The target is an EndoU domain-containing protein from Betaproteobacteria, possibly a single domain of it: MSRPIVTGCHAAFSLGERVRIVAGTEPVAHPDGCFEALIEMSDGHGQWIPKLGYNTFFPPTWSDARIRYEAAEAFKQGRPRTRFKALSPGGVVIQFEWDESQSRTCFYPLQGNR

The starting binder is a nanobody (VHH): DVQLVESGGGLVQAGGSLGLSCAASGTLASYNVMGWYRQAPGKQREMVATSADVDDLTYADSAKGRFTISRDNAKNTVYLQMNSLKPEDTAVYYCNYKYLDDDGNLQNYWGQGTQVTVSS

A model of the two together, with the target as the first chain:
Amino acid sequence: MSRPIVTGCHAAFSLGERVRIVAGTEPVAHPDGCFEALIEMSDGHGQWIPKLGYNTFFPPTWSDARIRYEAAEAFKQGRPRTRFKALSPGGVVIQFEWDESQSRTCFYPLQGNR
Amino acid sequence: DVQLVESGGGLVQAGGSLGLSCAASGTLASYNVMGWYRQAPGKQREMVATSADVDDLTYADSAKGRFTISRDNAKNTVYLQMNSLKPEDTAVYYCNYKYLDDDGNLQNYWGQGTQVTVSS
Repeated sequence: MSRPIVTGCHAAFSLGERVRIVAGTEPVAHPDGCFEALIEMSDGHGQWIPKLGYNTFFPPTWSDARIRYEAAEAFKQGRPRTRFKALSPGGVVIQFEWDESQSRTCFYPLQGNR
Repeated sequence: DVQLVESGGGLVQAGGSLGLSCAASGTLASYNVMGWYRQAPGKQREMVATSADVDDLTYADSAKGRFTISRDNAKNTVYLQMNSLKPEDTAVYYCNYKYLDDDGNLQNYWGQGTQVTVSS
């Protein structure tokens, strides 16, 4: 089974390099610790392209190691398959997906109950 | 439906201790995460500690070393022992019960909250 990886646009520590918050907009915090923001992603050629819709981030206080721990524990609780959700010990719902292009499982947080 | 009943809040001087409890009843899930969150006036609600099982515990940095979450699965009850309390711990503390149903939808229940006030 391939080891899950965090996608860079869902971890707050990746902001500023290839991902940034749309100027003039404010992130939306959720009680479970995650937040949502409108983001732009670098095209690698000097332009920043808005992502359609809100992007959900893991809690900004979570380090890379914490994110990996929470995902690993959530993965154990799920029934692994191409696409599934699981609840991490920290109370974050995590979506797992098989990424055909990278031949690996990726994961990202889902926003909690609105 | 899940019902949550919290108890144990109150007023305490800095350095003191309080214990909170929260009992869950109703249509309970085998796999769930229970926990404690808090909200101070004018602030966002934040996680304090969660329990996925008796031995699977998670703490916010502000709680580590001072607070202990524990869980009694037979009673469907979660506890929060708060020691070395500080004025910045003053908040309404909410019990939380989460699970994913068979369709993969988050079911997320909150208690009514219990006030904890820590005086200088």

The site spans a target helix running through Arg66 to Gln77, strand residues including Lys85, Leu87 and Val93, and loops bearing Pro31, Arg79, Arg81, Pro89 and Gly90. Numbering is sequential along each chain, not by an antibody scheme. All structures and binding effects here are computed rather than measured. Every swap is in the binder, and each round is compared with the working design, the best so far.

## Round 1: positions 33 and 106

What happens when p.Val33Ile and p.Leu106Ser come together? The predicted effect is negative. Val33 in CDR1 rests on target Leu87, and Leu106 in CDR3 on target Val93, Gly112 and Asn113. The variant cannot be placed reliably, so added bulk and lost hydrophobic surface both remain suspects.

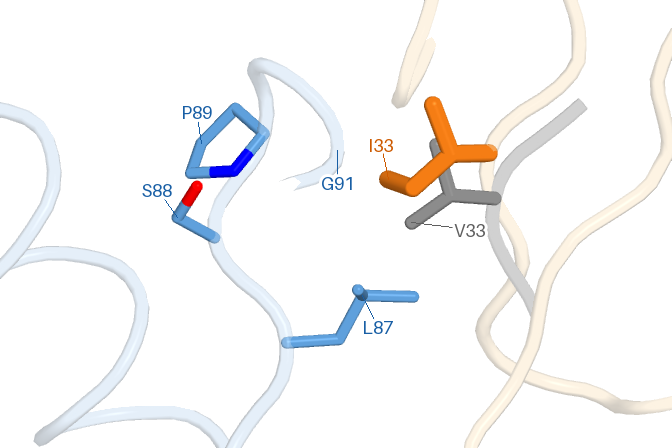
The p.Val33Ile swap near target Leu87 and Pro89, with the old side chain gray, the new one orange and target residues blue. Dashes in these pictures mark polar contacts in a single prediction; the text goes by what most predictions agree on, which may be fewer bonds.

## Round 2: position 56

How does p.Asp56Pro fare? Its predicted effect is positive, and it enters the working design. In CDR2, Asp56 holds a negative charge near target Glu73. Proline packs against that glutamate and keeps the contact with target Pro89, probably helping by removing repulsion.

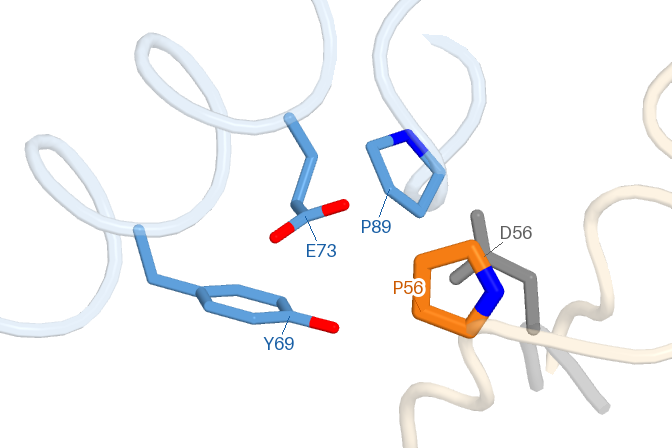
The p.Asp56Pro swap with target Tyr69, Glu73 and Pro89.

## Round 3: position 33

What about p.Val33Leu alone? The prediction is negative, with no trustworthy binding pose. Valine's place against target Leu87 may suit only a compact side chain, which would also fit the isoleucine result.

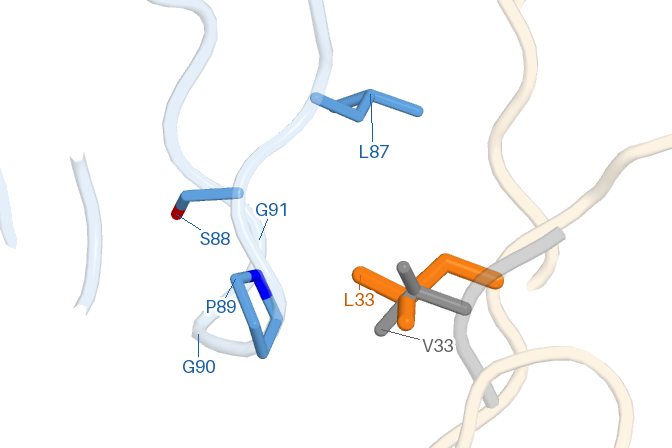
The p.Val33Leu swap beside target Leu87 to Gly91.

## Round 4: position 104

What does p.Gly104Asp do in CDR3? It has a positive predicted effect and is kept. Glycine offers only a backbone hydrogen bond to target Lys85. Aspartate packs on that lysine, bonds to its backbone and forms salt bridges with target Arg79 and Arg81, so an acid appears to suit this basic patch. Binder Met47 also gains a backbone hydrogen bond with target Pro31.

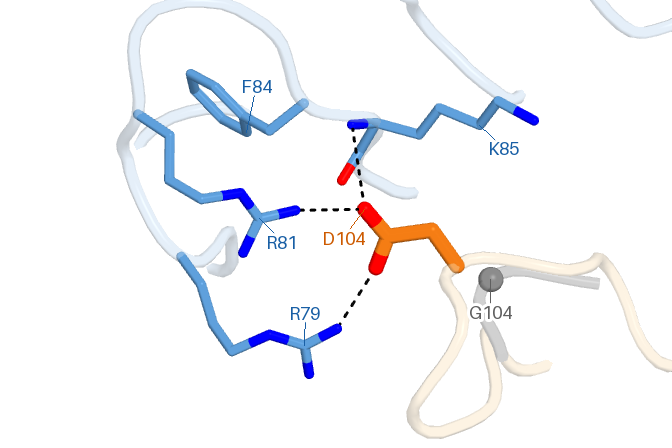
The p.Gly104Asp swap among target Arg79, Arg81, Phe84 and Lys85.

## Round 5: positions 31, 50 and 108

What follows from p.Tyr31Lys, p.Thr50Arg and p.Asn108Asp? The predicted effect is strongly negative, and no dependable pose emerges. Beforehand, Tyr31 touches target Gln77 and hydrogen-bonds to the target's Leu87 backbone, Thr50 bonds to its Pro89 backbone, and Asn108 has no steady partner. Long, charged side chains may fit poorly at the first two positions, but no swap is isolated.

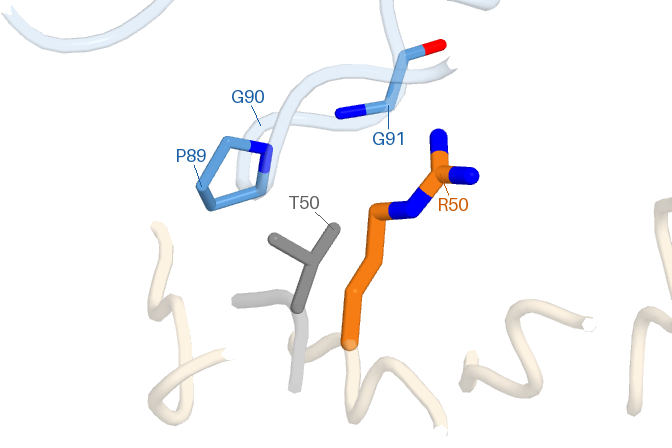
The p.Thr50Arg swap near target Pro89, Gly90 and Gly91.

## Round 6: position 106

Where does p.Leu106Val lead? To a negative predicted effect. Valine retains leucine's contact with target Val93 and also meets Gly112 and Asn113, so local contacts do not explain the result. Elsewhere some contacts form, while binder Met47 and Asp102 lose backbone hydrogen bonds, perhaps reflecting a shifted fit.

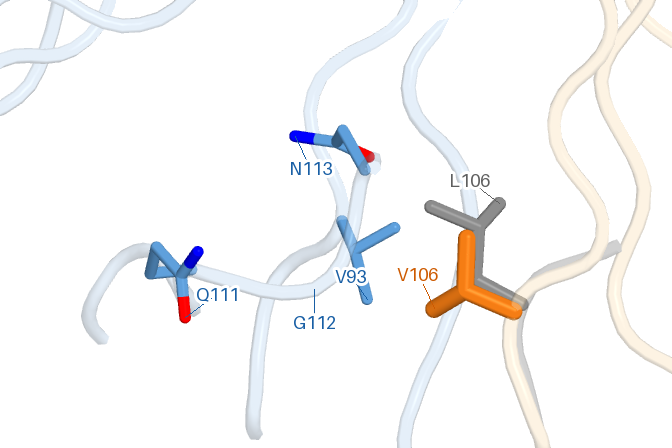
The p.Leu106Val swap with target Val93, Gly112 and Asn113.

## Round 7: positions 53 and 58

How do p.Asp53Ser and p.Thr58Phe compare in CDR2? Together their predicted effect is positive, and both carry forward. Position 53 has no steady contact before or after. Thr58 lies on target Pro89 and Gly90, whereas phenylalanine reaches from Pro89 to the target helix at Tyr69 and Glu70. The ring plausibly covers more surface, though the credit remains shared.

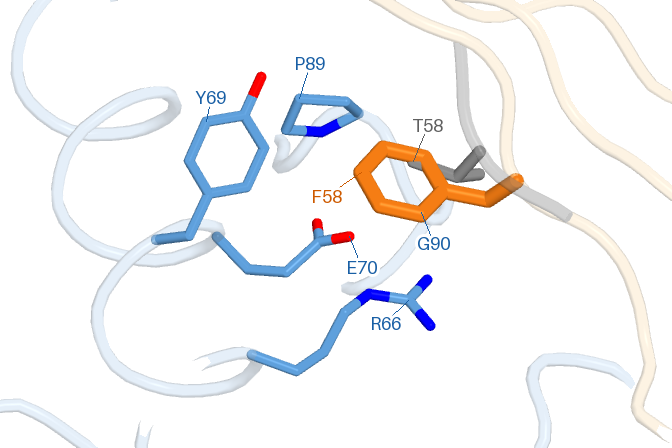
The p.Thr58Phe swap with target Arg66, Tyr69, Glu70 and Pro89.

## Round 8: positions 50 and 106

What comes of p.Thr50Tyr with p.Leu106Tyr? A large negative effect is predicted. Tyr50 still touches target Gly90 but lacks threonine's hydrogen bond to Pro89, while Tyr106 adds target Asn113 to leucine's partners. Binder Arg45 and Met47 let go of target Pro31, suggesting that one ring or both displace the framework.

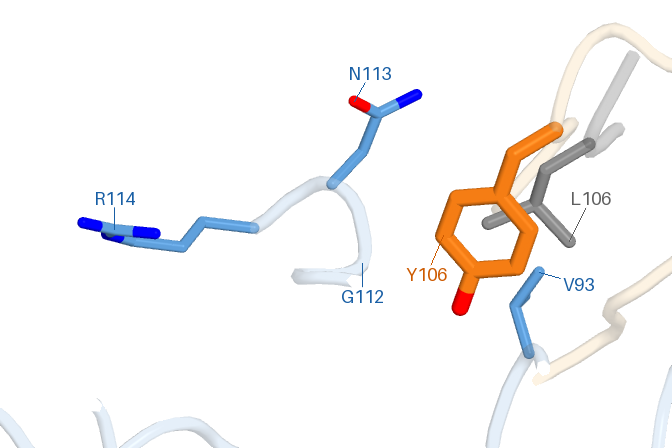
The p.Leu106Tyr swap with target Val93, Gly112, Asn113 and Arg114.

## Round 9: positions 55, 57 and 107

And p.Asp55Gly, p.Leu57Thr and p.Gln107His? The predicted effect comes out positive, and all three join the working design. Positions 57 and 107 make no steady contact either way. Gly55 removes another acid near target Glu73, and binder Pro56 regains contact with target Pro89. Reduced repulsion is a reasonable but unisolated explanation.

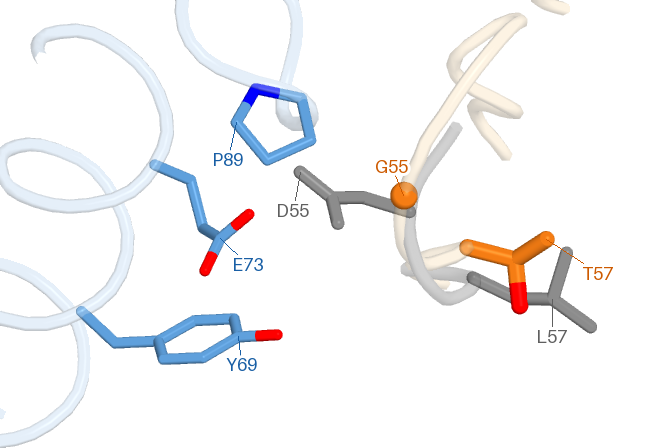
The p.Asp55Gly and p.Leu57Thr swaps near target Tyr69, Glu73 and Pro89.

## Round 10: position 100

What changes with p.Leu100Phe? The effect is predicted to be negative. In CDR3, Leu100 lies along target Lys85, Ala86 and Leu87. Phenylalanine adds Val93, but binder Tyr31, Phe58 and Asp104 each give up some packing, as though the ring nudges the surfaces apart.

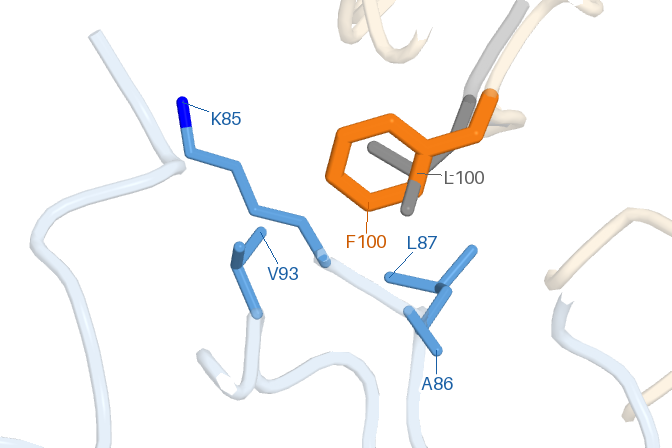
The p.Leu100Phe swap over target Lys85, Ala86, Leu87 and Val93.

## Round 11: position 50

How does p.Thr50Phe do by itself? Its predicted effect is sharply negative. Like tyrosine, it touches target Gly90 while forfeiting the Pro89 hydrogen bond, and Arg45 and Met47 again leave target Pro31. Every variant with a large residue here fares much worse, suggesting little room against this loop.

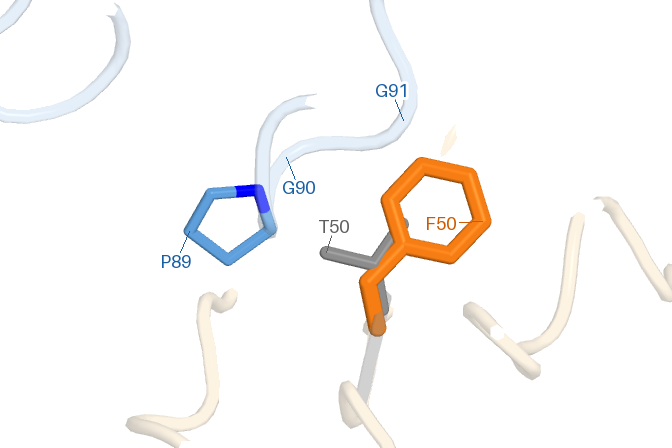
The p.Thr50Phe swap against target Pro89, Gly90 and Gly91.

## Round 12: positions 58, 104 and 106

What results from p.Phe58Thr, p.Asp104Gly and p.Leu106Ala? The prediction is heavily negative. Thr58 loses the target helix, Gly104 loses the salt bridge to target Arg81, and Ala106 only grazes target Val93. Three separate parts of the interface thin out at once, so the blame cannot be divided.

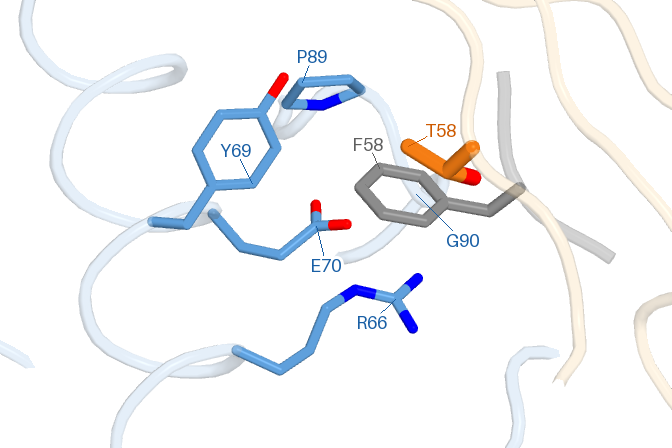
The p.Phe58Thr swap with target Arg66, Tyr69, Glu70 and Pro89.

## Round 13: positions 54 and 58

What of p.Val54Leu paired with p.Phe58Leu? Their predicted effect is negative. Position 54 goes from brushing target Gln77 to making a backbone hydrogen bond with it, but Leu58 keeps only target Pro89. Lost helix packing is a likely cause, though the swaps are not separated.

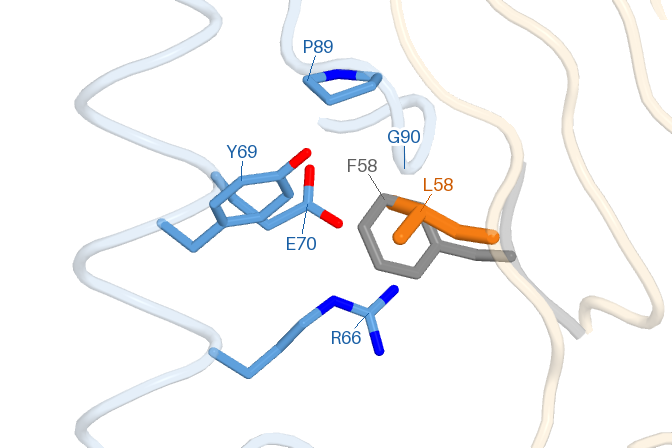
The p.Phe58Leu swap with target Arg66, Tyr69, Glu70 and Pro89.

## Round 14: position 102

What does reversing a CDR3 charge with p.Asp102Arg do? The predicted effect is about neutral, so aspartate stays. The salt bridge to target Arg79 disappears while the backbone hydrogen bond survives, implying that this charge pair contributes little.

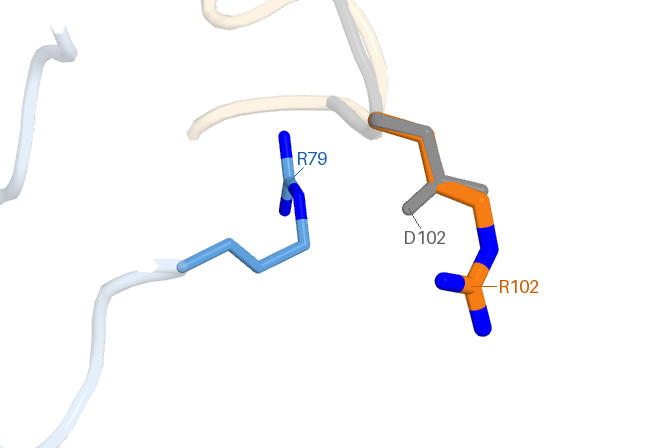
The p.Asp102Arg swap beside target Arg79.

## Round 15: positions 54, 104 and 108

How do p.Val54Thr, p.Asp104Glu and p.Asn108Ser turn out? Their predicted effect is negligible, and none is kept. Thr54 still skims target Gln77, and position 108 still lacks a partner. Glu104 preserves the target Arg81 and Lys85 contacts and adds Phe84, so either acid seems acceptable. Binder Thr50 loses its hydrogen bond, hinting that its size matters more than that bond.

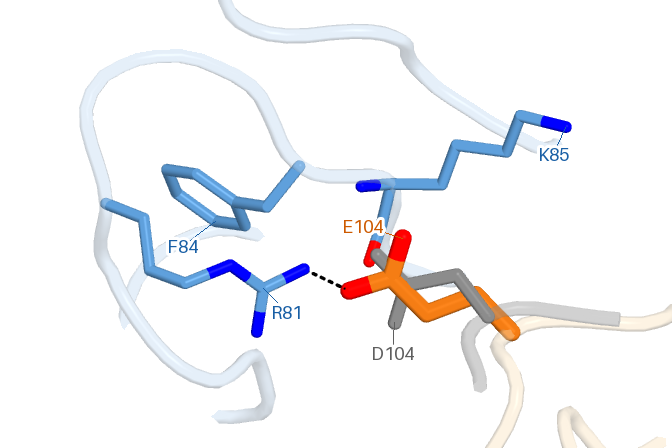
The p.Asp104Glu swap with target Arg81, Phe84 and Lys85.

## Round 16: position 100

What does p.Leu100Tyr bring? A strongly negative predicted effect. Leucine's fit along target Lys85 to Leu87 gives way to a complex too uncertain to read. As with phenylalanine, the ring may crowd the strand, and a hydroxyl could be harder still to accommodate.

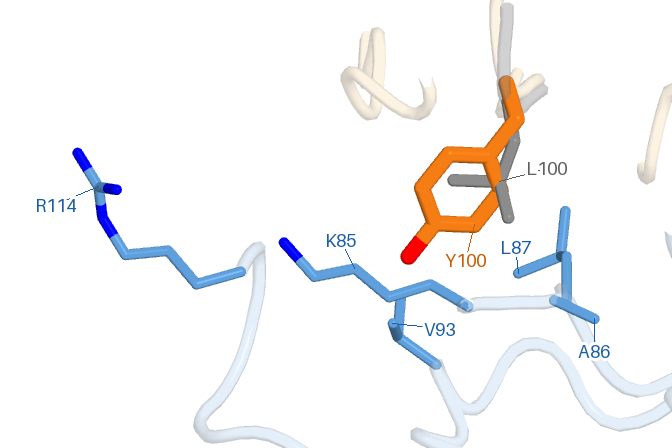
The p.Leu100Tyr swap near target Lys85, Ala86, Leu87 and Val93.

## Round 17: position 102

How does p.Asp102Tyr compare? Essentially no effect is predicted, and the working design stands. Tyrosine trades the salt bridge for packing on target Arg79 and keeps the backbone hydrogen bond. Acidic, basic and aromatic residues perform alike, suggesting that side chain identity matters little here.

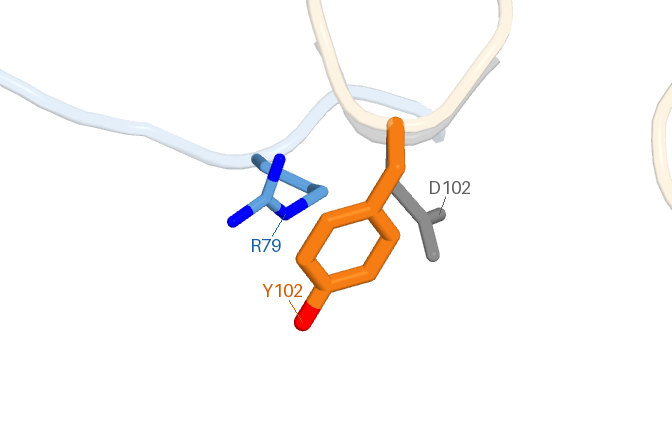
The p.Asp102Tyr swap beside target Arg79.

## Round 18: positions 58 and 104

What happens with p.Phe58Thr and p.Asp104Gly alone? The predicted effect is negative. Packing on the target helix from position 58 and the salt bridge to target Arg81 vanish again. The setback is smaller than in round 12, which differs only by p.Leu106Ala, so Leu106 appears to contribute in its own right.

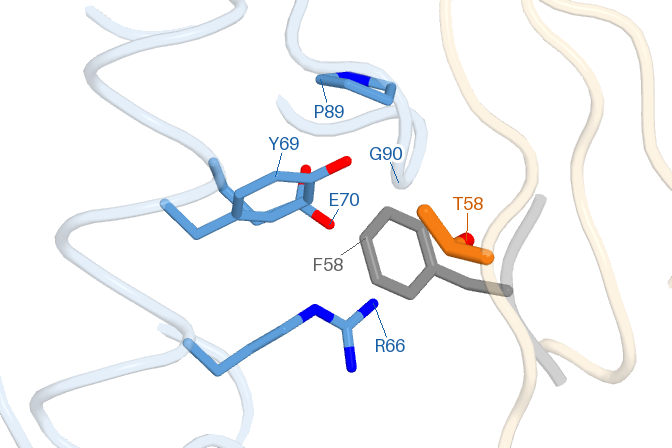
The p.Phe58Thr swap near target Arg66, Tyr69, Glu70 and Pro89.

## What the predictions favor

The best design comes from round 9 and carries p.Asp53Ser, p.Asp55Gly, p.Asp56Pro, p.Leu57Thr, p.Thr58Phe, p.Gly104Asp and p.Gln107His. It is predicted to be far better than the start, with moderate confidence in the interface.

Its sequence is: DVQLVESGGGLVQAGGSLGLSCAASGTLASYNVMGWYRQAPGKQREMVATSASVGPTFYADSAKGRFTISRDNAKNTVYLQMNSLKPEDTAVYYCNYKYLDDDDNLHNYWGQGTQVTVSS

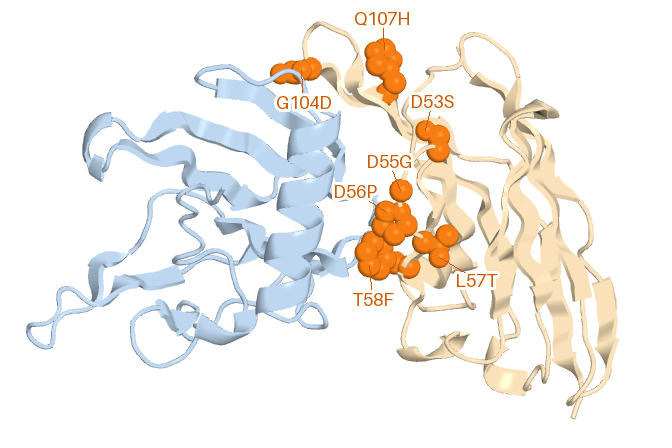
The final complex, with the target pale blue, the binder pale orange and side chains that differ from the start as orange spheres.

The predictions favor an acid at binder position 104, facing target Arg81 and Lys85, and uncharged residues at 56 and probably 55, near target Glu73. Phenylalanine at 58 appears well suited to span the target's helix and Pro89 loop. Leucines at 100 and 106 cover the target strands, Tyr31 and compact Val33 meet target Leu87, and small Thr50 fits against target Pro89 and Gly90. Binder Tyr37, Arg45 and Met47 hold target Pro31, while position 102 tolerates varied chemistry.

They disfavor enlarging binder position 33, putting bulk at 50 or rings at 100, and trimming 106. Extra contacts at one position are not enough if the rest of the interface loosens.